Side-chain edits to a nanobody against an I36 peptidase inhibitor

The target is a family I36 peptidase inhibitor from Actinomycetes: MTTTRKEAPRRRLGRLALVSGAALTLFAALPMSSAYADASGTFYYESATAGSQQIVDPPLHQCTLLYHATGASNQTNATARVYFDANCEREWGTLQPGQYSNNFGSKLYSVKFGS

The starting nanobody, numbered sequentially along its chain, is: QVQLVESGGGSVQAGGSLRLSCAASGNTSSIEEMGWFRQAPGKEREGVAALTTSGIFKYYADSVKGRFTVSLDNAKNTVYLQMNSLKPEDTALYYCAASGSGVMLYSPGGEGKDYWGQGTQVTVSA

Computed backbone of the complex, before any changes:
Amino acid sequence: MTTTRKEAPRRRLGRLALVSGAALTLFAALPMSSAYADASGTFYYESATAGSQQIVDPPLHQCTLLYHATGASNQTNATARVYFDANCEREWGTLQPGQYSNNFGSKLYSVKFGS
Amino acid sequence: QVQLVESGGGSVQAGGSLRLSCAASGNTSSIEEMGWFRQAPGKEREGVAALTTSGIFKYYADSVKGRFTVSLDNAKNTVYLQMNSLKPEDTALYYCAASGSGVMLYSPGGEGKDYWGQGTQVTVSA
Repeated sequence: MTTTRKEAPRRRLGRLALVSGAALTLFAALPMSSAYADASGTFYYESATAGSQQIVDPPLHQCTLLYHATGASNQTNATARVYFDANCEREWGTLQPGQYSNNFGSKLYSVKFGS
Repeated sequence: QVQLVESGGGSVQAGGSLRLSCAASGNTSSIEEMGWFRQAPGKEREGVAALTTSGIFKYYADSVKGRFTVSLDNAKNTVYLQMNSLKPEDTALYYCAASGSGVMLYSPGGEGKDYWGQGTQVTVSA
């Protein structure tokens, strides 16, 4: 039985090109040694609280958090499913490669790449 | 109907700059995205850069990232392509394109674009 010391969050460290709005603390994530494939390209989104955001080469088939996303442009090679909740359970819809939505009509909280 | 007219093409030596313009006229309020495509002789047409008319999202092909900048003057209904650090490989006929679909910012060959200009030639010599 391992003692329950909370480990540092494991995140794929993407390229952080631009952060605007409120100051964000950058977290260095541990490198992920993973067999999971990644999509290629960048998922751009606007955050109601943090301004313009990017997810570079996002992991396929893994639920990824969004920070109050209000709109997005999927410039990856994979379909992006975007969700009302943070656990990829209540689907808003999809953005195919090259598709965008300027305004989701709601704040969205997670995305999963791959069809 | 929307009409697109490109200008600003020409000849320049490698390393030089050009700025292309595309003025839209007609029912311009229906346009949701505008962008640039190019086609060299014997090659397929390819997307270069695009933006939503809201200005929120932009697209650049990998081959031009960091060298080209797309922008829009909504008051003039004019999209621009600033092309810096030009290479001979950038030689092509450059087309302005636009769509009112509000869904697709870019596609490889321009599938789904509603309106096209006649093109402006850019020639980059070594």

All structures and outcomes here are computed predictions, and none has been confirmed by experiment.

The first round modifies the binder through M104->N, and its predicted affinity falls sharply. M104, in CDR3, lies against the target's strand residues G98 and Q99. With asparagine there is no reliably placed complex, perhaps because a short polar side chain cannot cover that surface.

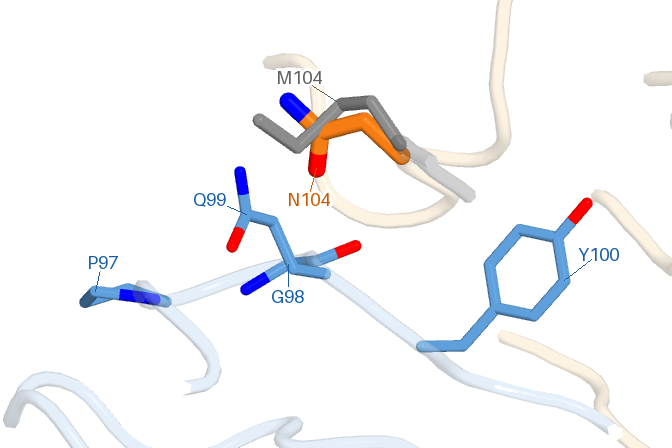
M104->N is overlaid on the earlier pose near target G98 and Q99, with the old side chain gray, the new one orange and the target blue. Only one of the repeated predictions is pictured each time, with dashes for its possible hydrogen bonds; the text follows the consensus of the predictions, so the two can differ.

The G102->I variant is predicted to bind far less tightly than the current lead, still the starting design. This CDR3 glycine only grazes target Y100, yet replacing it leaves the binding mode uncertain. The loop may need glycine's backbone freedom, or lack room for a branched side chain.

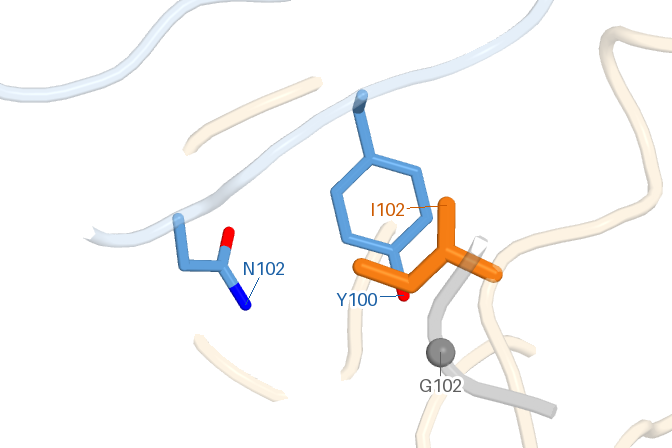
G102->I is overlaid on the earlier pose beside target Y100 and N102.

With T52->V and F57->V together in CDR2, modelled recognition is much poorer. Binder T52 rests on target Y100, while F57 spreads across target Y44, E46, G71, A72, S73 and Y100. The variant has no convincing placement. Losing the ring is a plausible cause, but the two edits cannot be separated.

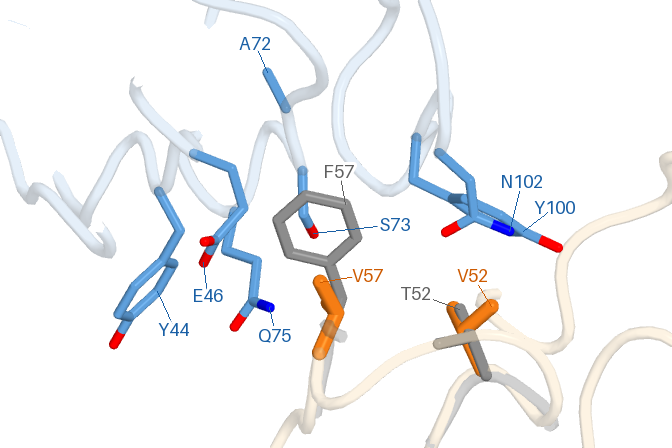
T52->V and F57->V are overlaid on the earlier pose near target Y44, E46, S73 and Y100.

Next comes Y106->D, and expected affinity drops steeply. The CDR3 tyrosine leans on target Q75 and G98, whereas aspartate gives no dependable complex. A small charged group probably cannot replace the ring's packing.

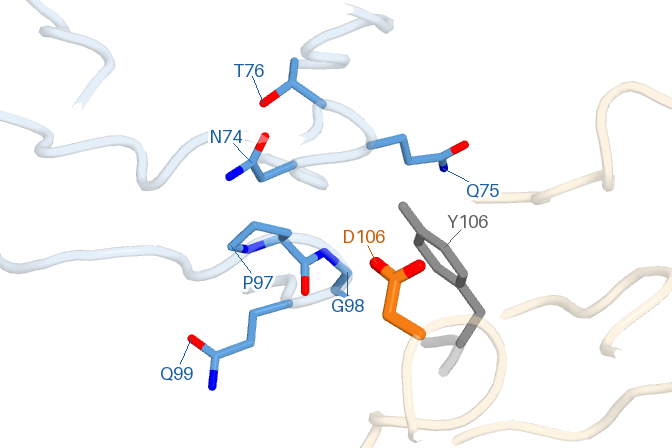
Y106->D is overlaid on the earlier pose near target Q75 and G98.

The F57->M variant is predicted to bind much more weakly than the current lead. Methionine stays hydrophobic, yet the binder finds no clear seat. I infer that the patch around target Y44 and Y100 prefers a flat ring to a flexible chain.

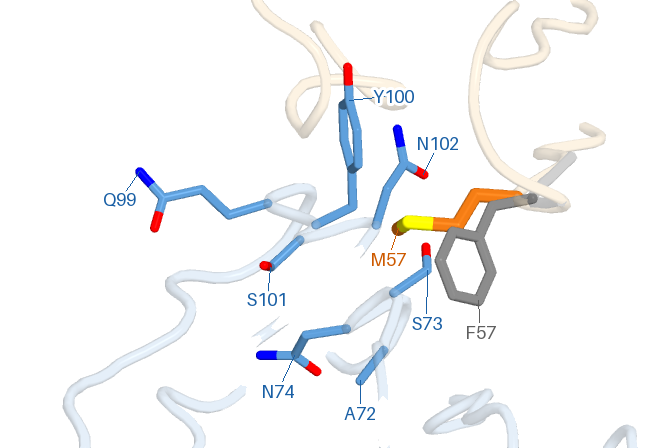
F57->M is overlaid on the earlier pose near target A72, S73 and Y100.

In the M104->F variant, predicted recognition improves, making it the current lead. Phenylalanine meets the same target residues as methionine, G98 and Q99. Its rigid face may simply fit better over the backbone that glycine leaves exposed.

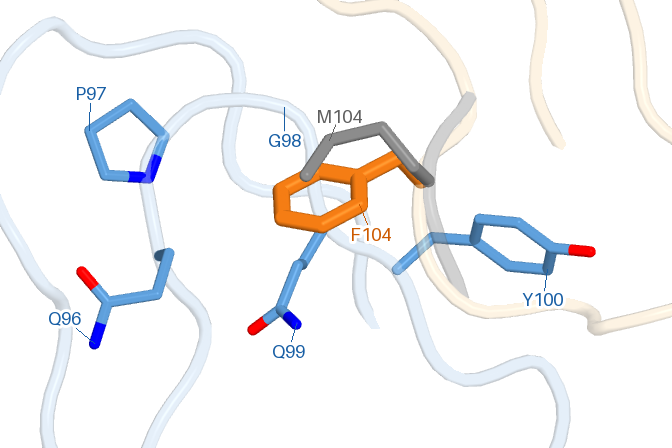
M104->F is shown beside target Q96, G98 and Q99.

On this background the binder takes Y106->T, and computed affinity falls a long way. Without tyrosine against target Q75 and G98, the complex is again poorly defined. Threonine is neutral, so loss of the ring seems to explain both substitutions at this position better than charge does.

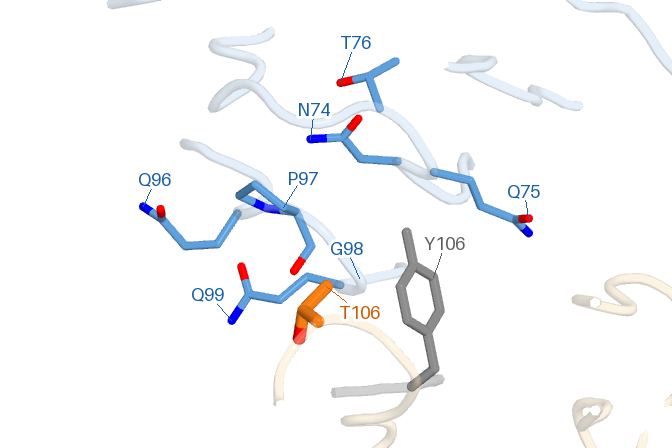
Y106->T is overlaid on the earlier pose near target Q75 and G98.

The E33->P variant, in CDR1, is expected to bind far less tightly than the current lead. Proline touches target Y100 but loses glutamate's hydrogen bond to it. Binder E32 now packs against Y100 and hydrogen-bonds to it and to target N102, apparently without compensating. Proline may also strain the backbone.

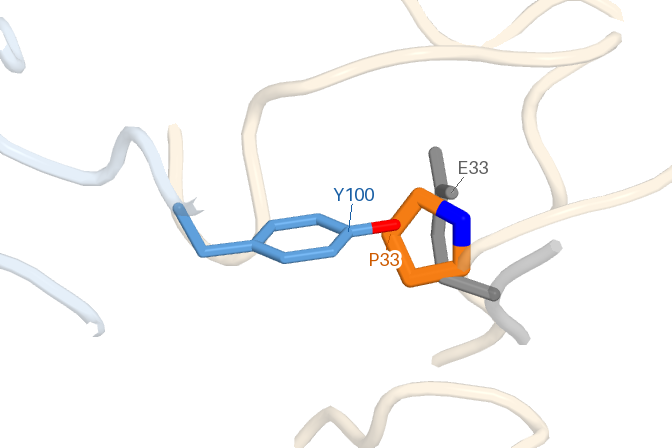
E33->P is shown beside target Y100.

With K58->T and F104->N combined, modelled recognition is far poorer. In the current lead, CDR2's K58 makes a backbone hydrogen bond to target Q75, and F104 covers target G98 and Q99. The variant cannot be placed reliably. Asparagine at 104 has already fared badly alone, so this says little about position 58.

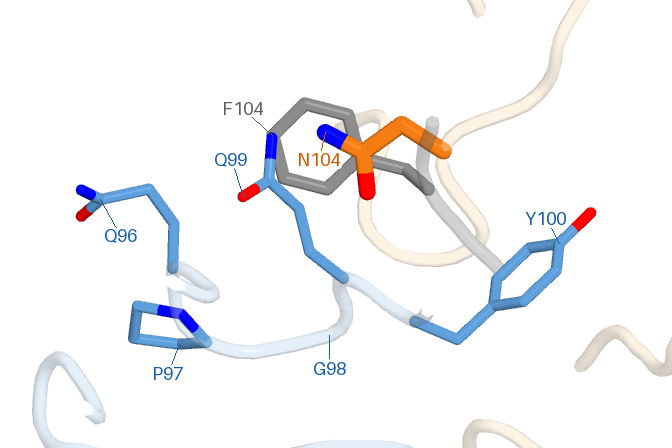
F104->N is shown beside target G98 and Q99.

The next round brings Y59->W, and predicted affinity holds about steady. Either ring at this CDR2 position lies against target Q75, and the larger one finds no new partner. The current lead keeps Y59.

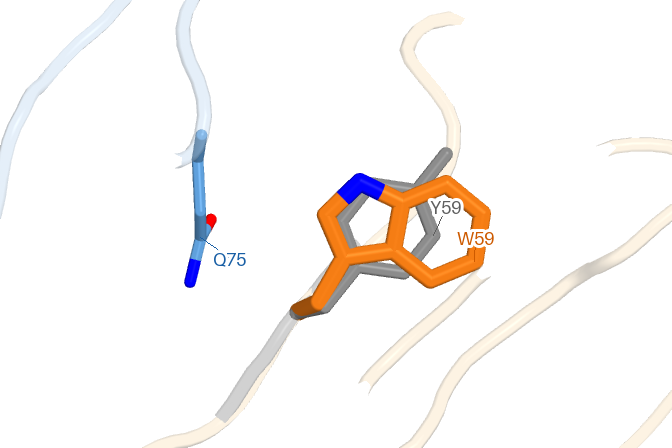
Y59->W is shown beside target Q75.

The E33->N variant is predicted to bind more tightly and becomes the current lead. Asparagine preserves the hydrogen bond to target Y100 that proline loses. The contacts alone do not explain the gain, though a shorter, neutral group may be easier to bury.

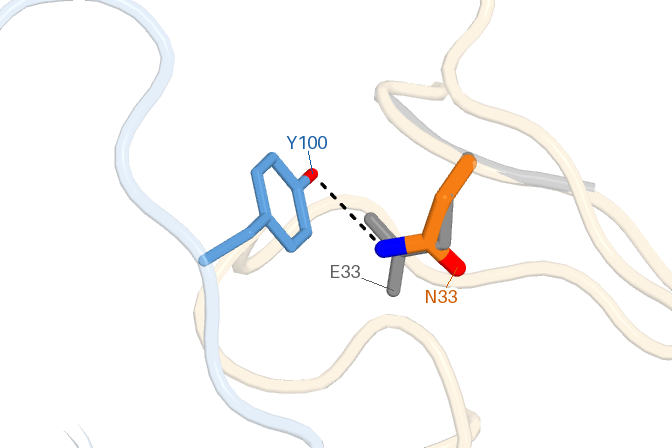
E33->N is shown beside target Y100.

In the variant carrying T52->W and F104->H, computed recognition is much poorer. In the current lead, T52 touches target Y100, and F104 now reaches target Q96 as well as G98 and Q99. No trustworthy arrangement emerges for the variant. Tryptophan could crowd its site, or histidine could be too polar; neither is tested alone.

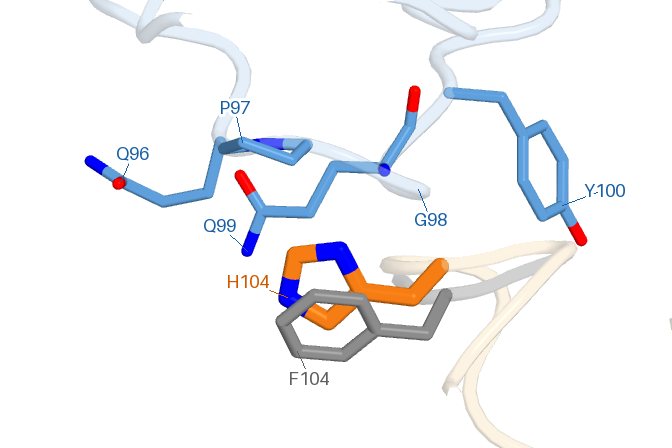
F104->H is overlaid on the earlier pose near target Q96, G98 and Q99.

The binder then takes L105->M, and expected affinity falls heavily. This CDR3 leucine hydrogen-bonds to target G98, backbone to backbone, and presses against target Y100. Methionine leaves the binder's placement uncertain, suggesting that leucine's shape matters beyond its hydrophobicity.

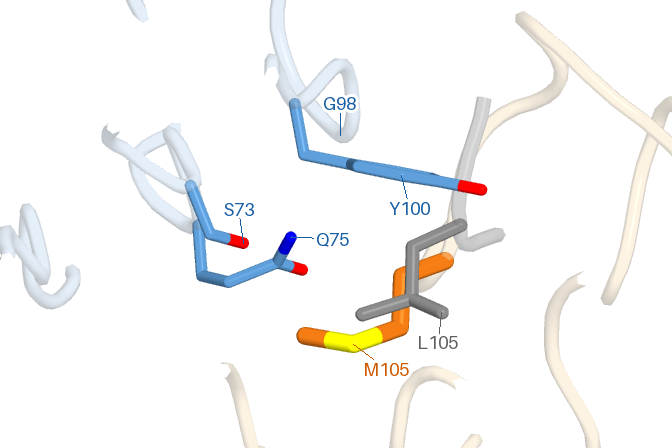
L105->M is shown near target G98 and Y100.

The variant with S54->T and V103->T is predicted to bind more tightly, and both edits join the current lead. In CDR2, S54 starts out hydrogen-bonded to target N102 but by now only brushes it, as does threonine. In CDR3, T103 keeps the main-chain hydrogen bond with target Y100 and trades valine's packing on target Q99 for a hydrogen bond. That bond is a plausible source of the gain, although neither edit is isolated.

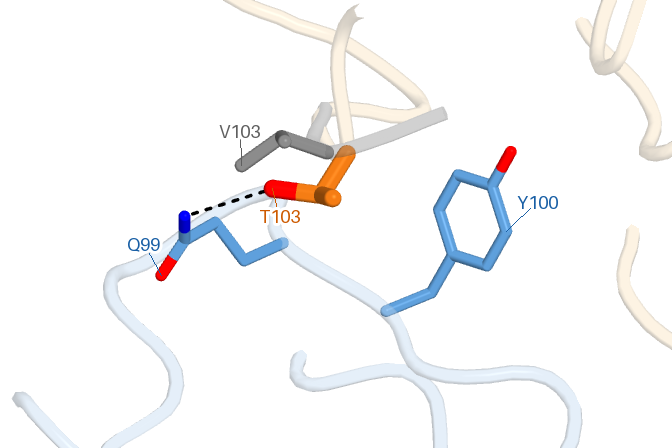
V103->T is shown beside target Q99 and Y100.

In the L105->V variant, modelled recognition is far poorer than in the current lead. No well-defined complex results. Valine may be too short to reach target Y100 as leucine does, which, together with the methionine result, points to a requirement for shape.

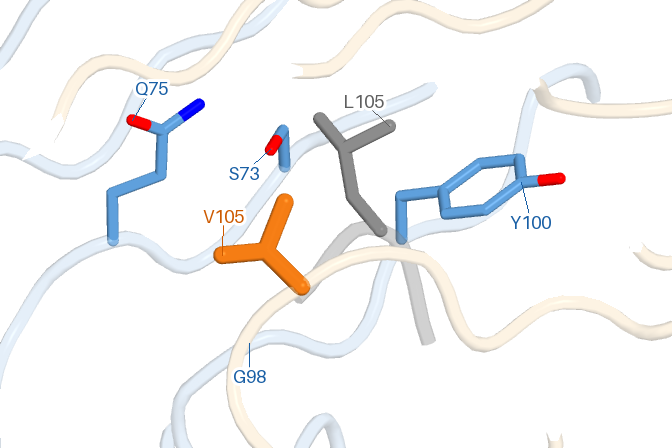
L105->V is overlaid on the earlier pose near target G98 and Y100.

The best design carries E33->N, S54->T, V103->T and M104->F. Its interface is confidently modelled, and it is predicted to bind far better than the starting nanobody. Its sequence is: QVQLVESGGGSVQAGGSLRLSCAASGNTSSIENMGWFRQAPGKEREGVAALTTTGIFKYYADSVKGRFTVSLDNAKNTVYLQMNSLKPEDTALYYCAASGSGTFLYSPGGEGKDYWGQGTQVTVSA

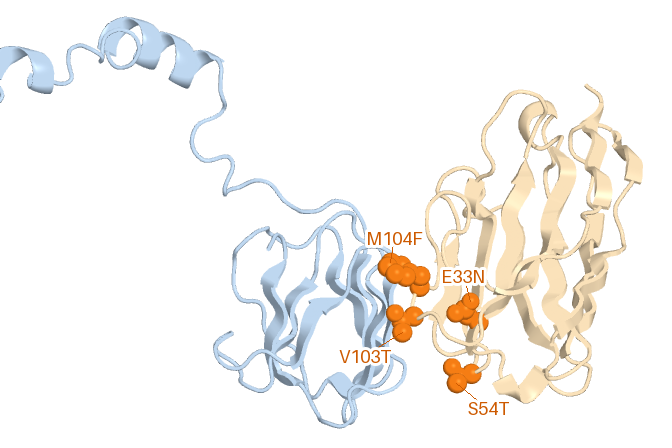
The final complex shows the target in pale blue, the binder in pale orange, and E33->N, S54->T, V103->T and M104->F as orange spheres.

The predictions favor a binder that pairs the backbone of its residues 103 and 105 with target Y100 and G98, then surrounds Y100 with its own N33, T52, F57 and L105. On the binder, they prefer phenylalanine at 57 and 104, leucine at 105 and a neutral hydrogen-bonding side chain at 33, with threonine at 103 possibly helping through target Q99. Binder K58 and Y59 engage target Q75, and tryptophan serves about equally at 59.

They also favor keeping binder G102 and Y106, although neither is a clear contact in the final model. What they disfavor is a small polar residue at 104 or 106, bulk at 102, proline at 33, and treating hydrophobic side chains as interchangeable at 57 or 105.